Student: The target is a DNA-directed RNA polymerase subunit RpoH/Rpb5 C-terminal domain-containing protein: MIDVKKHFLVPECEIISEKEKEELFKKYGKSLKRYPKIFSTDPLVRAIGAKVGDIIKIYRKEPHLKKTKTIYYRVVVEAK

The starting design is an 85-residue minibinder: MTTKELFDNVVEATREYTRAMDAGDDDAMDREQRAEYRAAKAFVRRLKAEGKSLYEVLKVFKRALIKAGGTATYAILKALEEYDQ

A model of the two together, with the target as the first chain:
Amino acid sequence: MIDVKKHFLVPECEIISEKEKEELFKKYGKSLKRYPKIFSTDPLVRAIGAKVGDIIKIYRKEPHLKKTKTIYYRVVVEAK
Amino acid sequence: MTTKELFDNVVEATREYTRAMDAGDDDAMDREQRAEYRAAKAFVRRLKAEGKSLYEVLKVFKRALIKAGGTATYAILKALEEYDQ
């Protein structure tokens, strides 16, 4: 039952490579203070085995655009 | 509070949590995660009392997440544990 809930509700996502991470930092700077974040306890993070400091790439469907997925990047931070 | 109002509360709470994540605001993330859990738990309890199956509840939460523009959260999955009883 718990695995069904995760499969049904969790979107497509992946951990980006160190090369892609460096390209993002060049584009947005190296400061992570206000970079979009996700807690280490988040089901996306746990499902893909991401660790604090990893950046995950999330593909999300827009509610009003059926064929368009928006890409979101979030840095994994320590929960609590 | 009506079932629709409880649904709308989940949508709004997920939106606020998503905004906190996008802002990189750790304090807001912590606050909004707790608020989302309270909203999700209340909604789950109402749907369970109405006799909804787990499948029906999952469909409704998927609609809420799509409407909020968010993704599955710790708070929502934790609230759904009431169906593990």

Where do they meet?

Tutor: The binder's first two helices and their connecting loop cover target Lys37, Ile38, Phe39 and Arg74, all on strands. Its third and fourth helices lie against target Lys5, Phe8, Leu9 and Pro43, and the loop between them reaches target Arg60. Every structure and binding outcome here comes from computation rather than measurement.

Student: What does Gly24Glu do in the binder's first loop?

Tutor: Gly24 hydrogen-bonds through its backbone to target Lys37. With glutamate, predicted binding is greatly reduced, and no reliable pose emerges. The turn may need glycine's flexibility or small size.

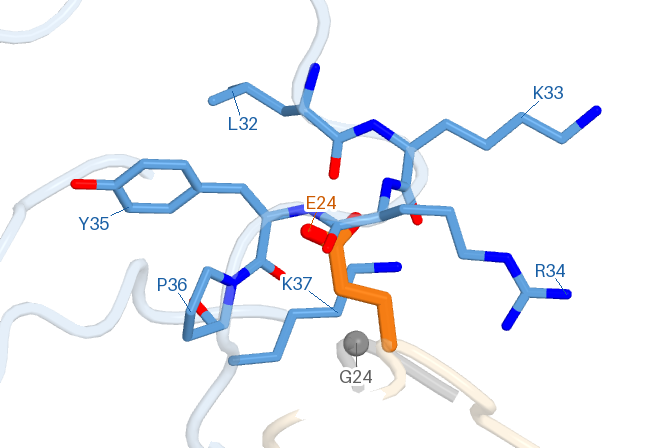
Gly24Glu overlaid on the earlier pose near target Pro36 and Lys37, with the old side chain gray, the new one orange and target residues blue. Throughout, dashed lines are the polar contacts of just the one model drawn; the description keeps to bonds found in a majority of the models.

Student: And Leu80Lys, in the fourth helix?

Tutor: Leu80 rests against target Lys5. Predicted binding is sharply reduced, leaving the binder's placement uncertain. Lysine probably trades a nonpolar contact for repulsion between positive charges.

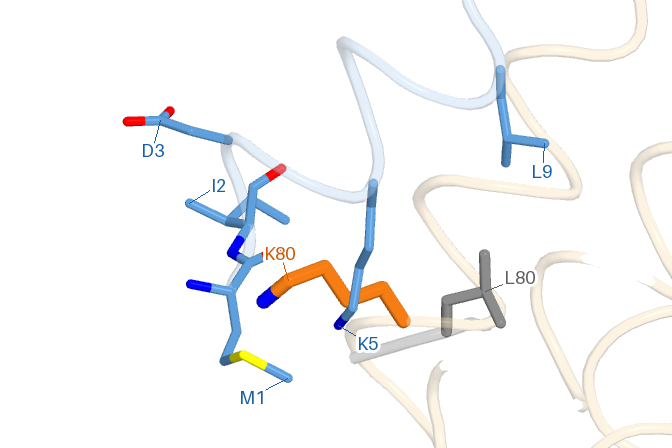
Leu80Lys overlaid on the earlier pose near target Ile2, Lys5 and Leu9.

Student: How about Tyr17Arg, in the first helix?

Tutor: Tyr17 only grazes target Phe39 and Asp42. This mutant has much reduced predicted binding and no convincing pose. Such faint contacts do not explain the loss.

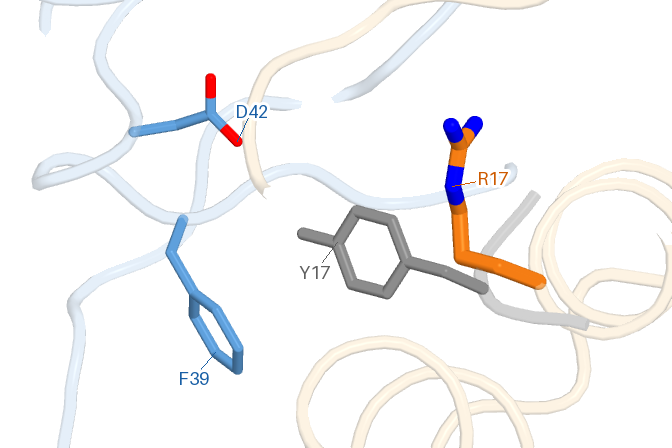
Tyr17Arg beside target Phe39 and Asp42.

Student: What happens with Asp22Gln + Gly69Glu?

Tutor: Asp22, in the first helix, forms a salt bridge with target Arg74, while the loop backbone at Gly69 bonds to target Arg60. Predicted binding is greatly reduced, with no dependable complex. Either losing the charge pair or straining the loop could be responsible.

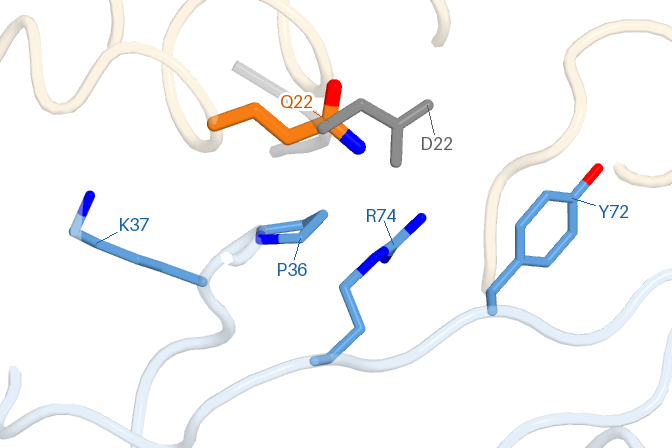
Asp22Gln near target Lys37 and Arg74.

Student: And Gln33Phe, in the second helix?

Tutor: Gln33 lies against target Phe39. The substitution leaves predicted binding far reduced and the pose unresolved. Aromatic rings can stack, but a rigid ring may not fit here.

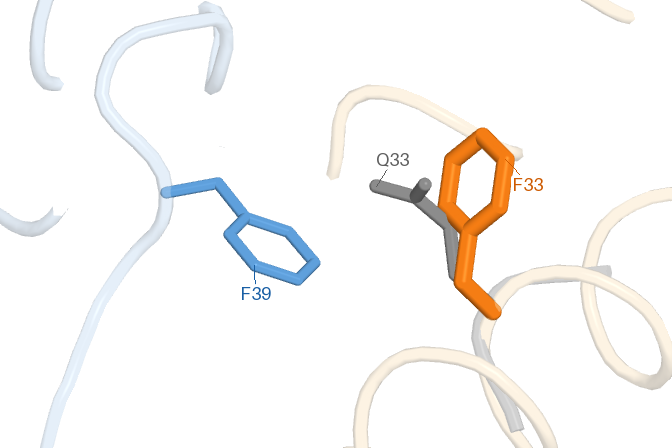
Gln33Phe beside target Phe39.

Student: What about Ala72Ser, in the loop before the fourth helix?

Tutor: Ala72 touches target Leu9 and Val10. Predicted binding is improved, and this becomes the working design. Ser72 hydrogen-bonds to target Asp42. Binder Thr71 trades target Pro11 for Ile58, and binder Thr73 and Tyr74 gain target Leu9 and Pro43, respectively. Both the bond and the repacking may contribute.

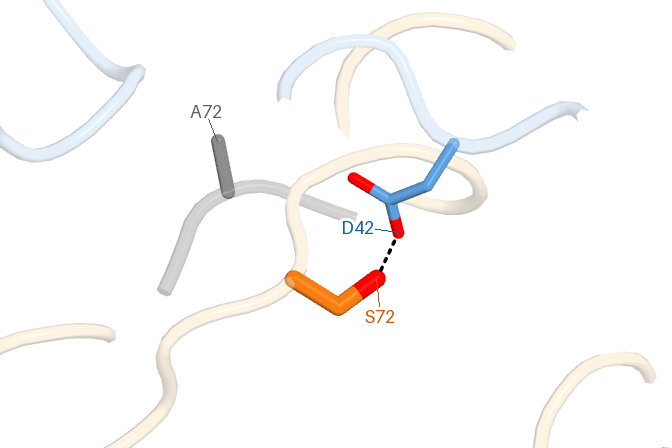
Ala72Ser near target Asp42, with the old binder overlaid on the new pose.

Student: With Ser72 in place, what does Gly70Glu do?

Tutor: Gly70, in the same loop, just brushes target Arg60. Predicted binding is reduced. Glu70 makes a backbone hydrogen bond to that arginine and binder Thr71 reaches target Tyr72, but binder Asp26 loses its packing against target Lys37. The additions apparently fail to repay the disturbance.

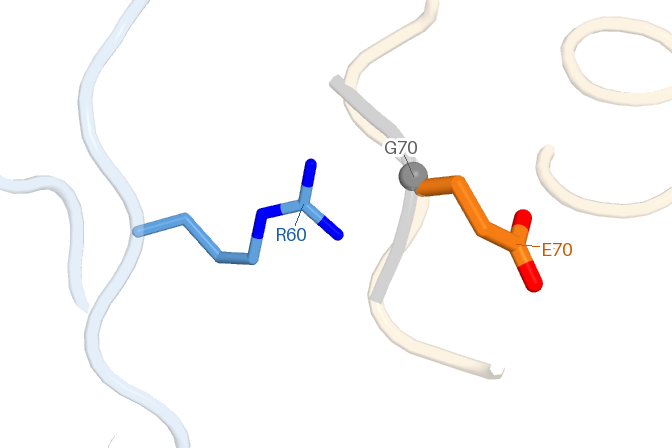
Gly70Glu beside target Arg60.

Student: And Met29Glu, in the second helix?

Tutor: Met29 nestles against target Lys37, Ile38 and Phe39. Predicted binding is severely reduced, with no trustworthy pose. Burying a charge on this largely nonpolar patch is probably costly.

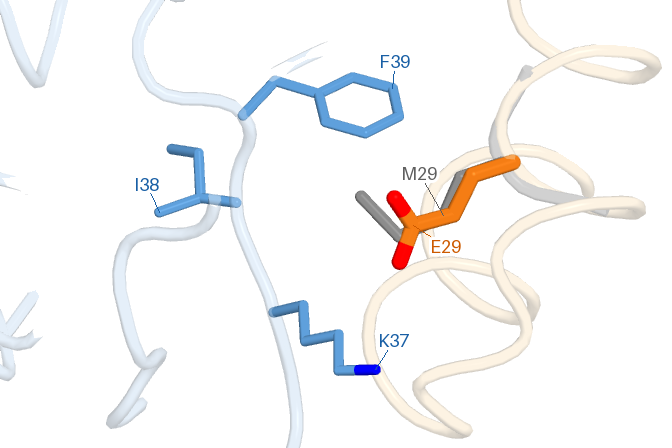
Met29Glu overlaid on the earlier pose at target Lys37, Ile38 and Phe39.

Student: What of Met29Gln + Thr71Phe?

Tutor: Met29 covers that same patch, while loop residue Thr71 touches target Ile58 and Arg60 and hydrogen-bonds to target Arg74. Again predicted binding is greatly reduced and the placement uncertain. Glutamine may be too polar, and phenylalanine lacks threonine's hydroxyl, but their effects cannot be separated.

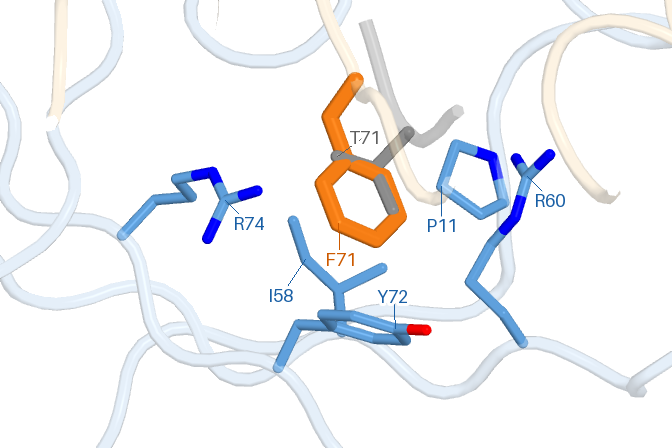
Thr71Phe among target Ile58, Arg60 and Arg74.

Student: How does Asp26Asn + Gln33Lys fare?

Tutor: In the second helix, Asp26 packs against target Lys37 and forms a salt bridge with it, and Gln33 meets target Phe39. Predicted binding is essentially unchanged, so neither is kept. Asn26 hydrogen-bonds to the same lysine and Lys33 still touches the ring, so each plausibly fills the old role.

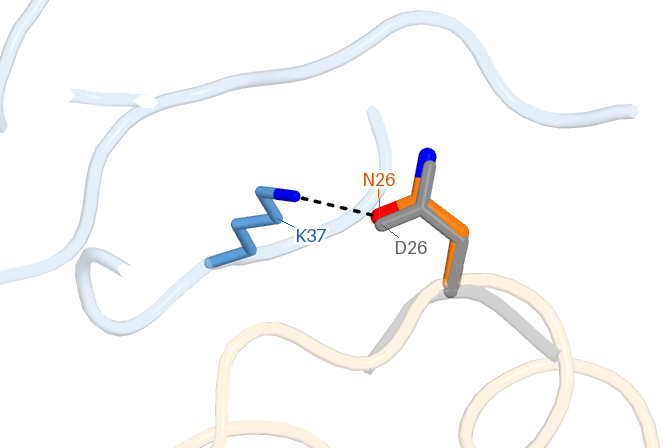
Asp26Asn beside target Lys37.

Student: And Asp30Arg + Ser72Leu?

Tutor: Asp30, in the second helix, scarcely reaches target Phe39, and Ser72 bonds to target Asp42. The pair gives improved predicted binding and joins the working design. Arg30 lies against target Phe39, while Leu72 contacts target Lys5, Phe8 and Pro43. The pose shifts: the binder's third helix gives up contacts with target Lys5 and Leu9 and gains others with target His7 and Phe8. Broader packing likely outweighs the lost hydrogen bond, though neither substitution can be credited alone.

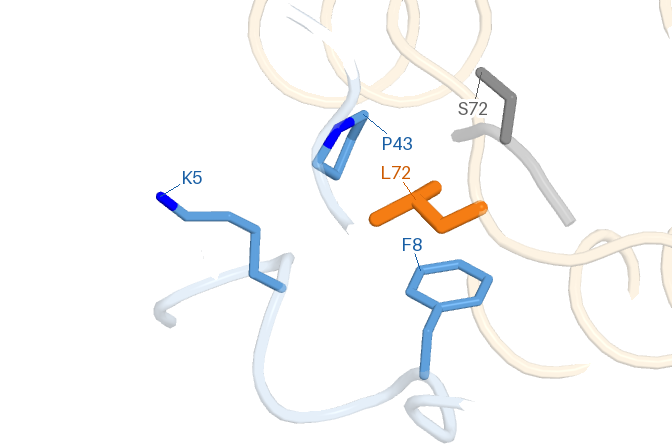
Ser72Leu near target Lys5, Phe8 and Pro43, with the old binder overlaid on the new pose.

Student: What does Gln33Phe do in this background?

Tutor: Gln33 still contacts target Phe39. Predicted binding is once more heavily reduced, without a credible pose. The same result in both backgrounds suggests that the ring suits this position poorly.

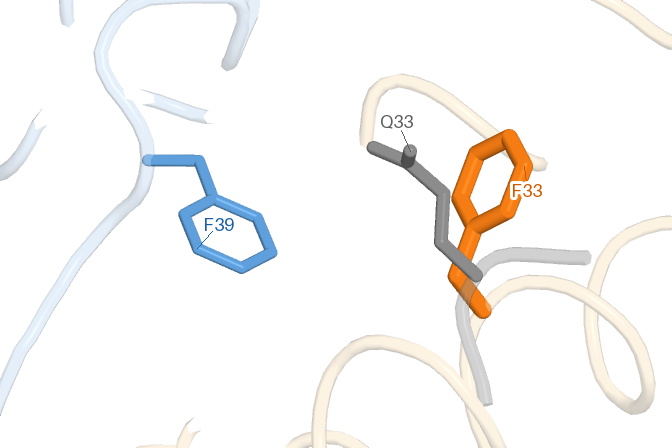
Gln33Phe next to target Phe39.

Student: And Gly24Asp?

Tutor: The Gly24 backbone now bonds to target Arg34 as well as Lys37. Predicted binding is greatly reduced, and the binder cannot be placed reliably. Even an acid shorter than glutamate seems to disrupt this turn.

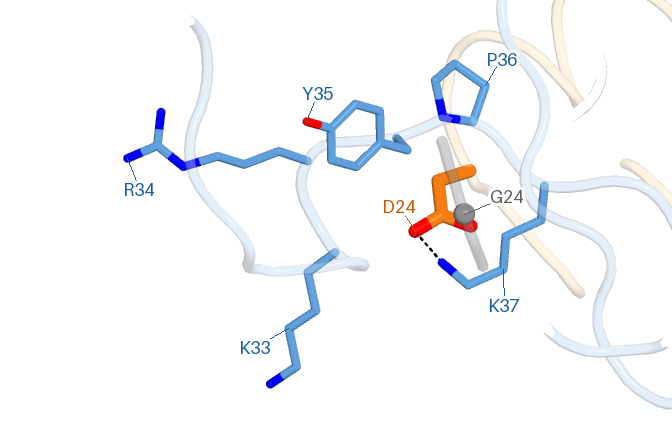
Gly24Asp near target Arg34, Pro36 and Lys37.

Student: What about Gln33Asp + Asp84Asn?

Tutor: Gln33 leans on target Phe39, and Asp84, near the binder's end, skims target Met1 and Ile2. Predicted binding is strongly reduced. Neither new residue keeps a stable contact, binder Lys62 loses target His7, and binder Leu72 loses target Lys5. Aspartate may be too short and polar to cover the ring, but Asn84 could share the blame.

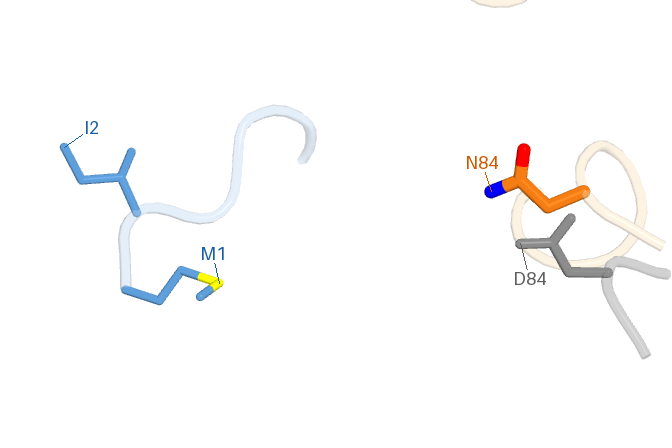
Asp84Asn near target Met1 and Ile2.

Student: And Met21Glu, in the first helix?

Tutor: Met21 shares a backbone-to-backbone hydrogen bond with target Lys37 and touches target Ile38 and Arg74. Here predicted binding is reduced. Glu21 keeps the backbone bond and adds a salt bridge to that arginine, but loses the isoleucine and sits near target Asp42. Lost packing and like-charge repulsion probably outweigh the bridge.

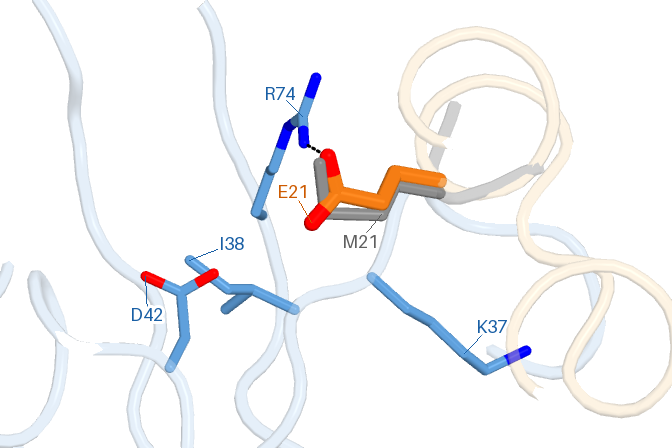
Met21Glu among target Lys37, Ile38, Asp42 and Arg74.

Student: What does Asp26Glu do?

Tutor: Asp26 has its packing and salt bridge with target Lys37. Predicted binding is improved, so the working design takes Glu26. It lies against target Lys37 and Val77, without the salt bridge. The extra methylene seems to offer reach that matters more than the charge pair.

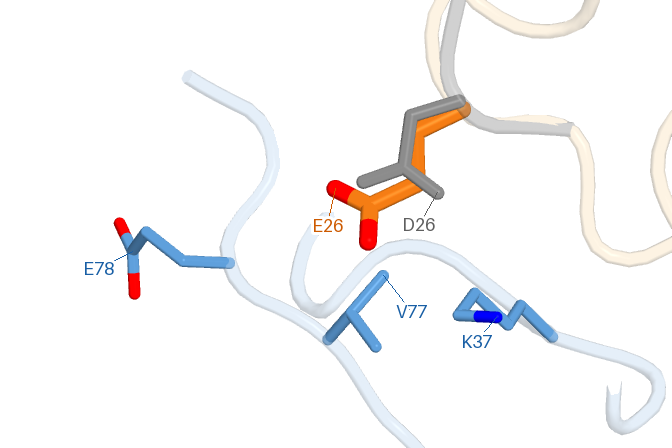
Asp26Glu near target Lys37, Val77 and Glu78.

Student: And Lys41Arg, in the second helix?

Tutor: Lys41 has no lasting contact with the target. Predicted binding is about unchanged, and lysine stays. Arginine finds no steady partner either, which probably explains the indifference.

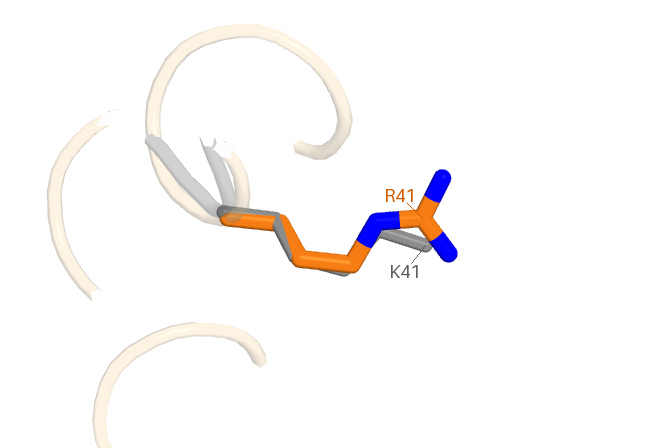
Lys41Arg, with no target residue close enough to be drawn.

Student: How about Leu65Phe, in the third helix?

Tutor: Leu65 sits against target Phe8. The mutant shows reduced predicted binding. Phe65 holds no steady contact, and binder Gln33, Leu77 and Leu80 lose target Phe39, Lys5 and Val4, respectively. The larger ring may nudge the helices out of position.

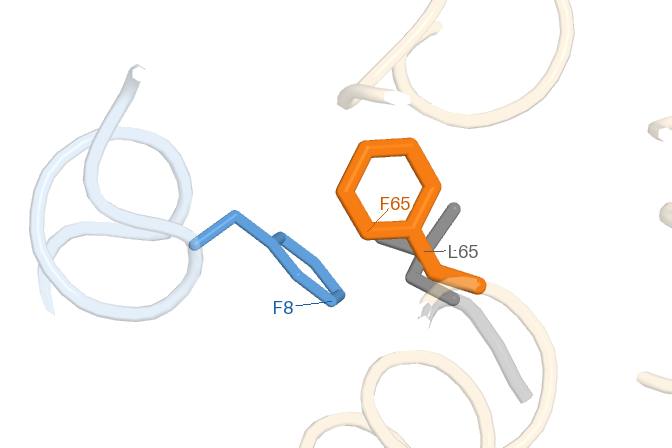
Leu65Phe beside target Phe8.

Student: And Gly24Tyr + Tyr74Trp?

Tutor: Gly24 makes its backbone bond to target Lys37, and Tyr74, in the fourth helix, touches target Thr41. Predicted binding is greatly reduced, with no clear pose. That fits the other Gly24 replacements, although tryptophan's bulk may also contribute.

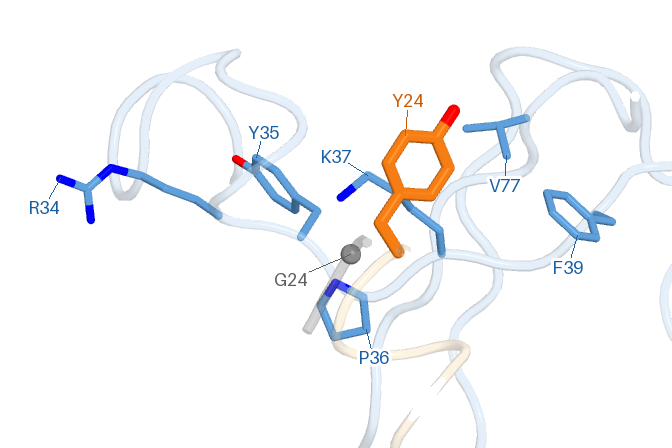
Gly24Tyr near target Arg34, Pro36 and Lys37.

Student: Which design ranks highest overall?

Tutor: The one carrying Asp26Glu + Asp30Arg + Ala72Leu relative to the start: MTTKELFDNVVEATREYTRAMDAGDEDAMRREQRAEYRAAKAFVRRLKAEGKSLYEVLKVFKRALIKAGGTLTYAILKALEEYDQ

Its predicted binding is greatly improved over the starting design, and its interface is modelled with confidence.

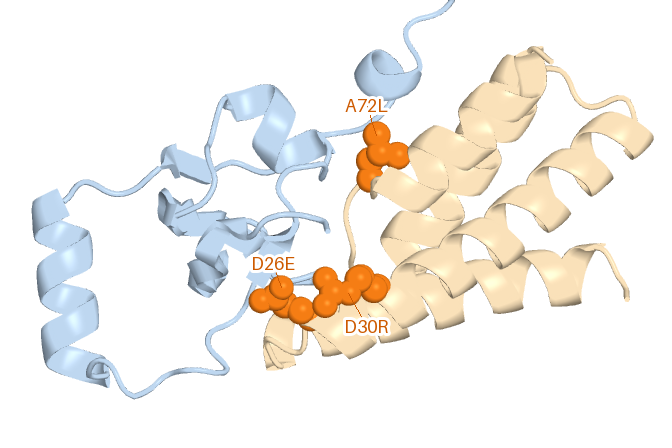
The final complex, with the target pale blue, the binder pale orange and side chains that differ from the start as orange spheres.

Student: So what does this target want from a binder?

Tutor: The predictions favor close packing on two patches. At target Lys37, Ile38 and Phe39, they favor nonpolar methionines at binder positions 21 and 29, glycine at 24, and a longer side chain at 26 that reaches target Val77. Flexible binder residues, Arg30 and glutamine or perhaps lysine at 33, cover target Phe39, while binder Asp22 pairs with target Arg74.

Around target Val4, Lys5, Phe8 and Pro43, they favor leucines at binder positions 65, 72, 77 and 80, supported by binder Leu58, Phe61 and Lys62. The evidence for Leu72 and Arg30 applies to them as a pair.

They disfavor replacing binder Gly24, putting charges at 17, 21, 29, 70 or 80, and placing phenylalanine at 33 or 65. An added salt bridge or hydrogen bond appears to be a poor trade when it leaves less packing on these patches.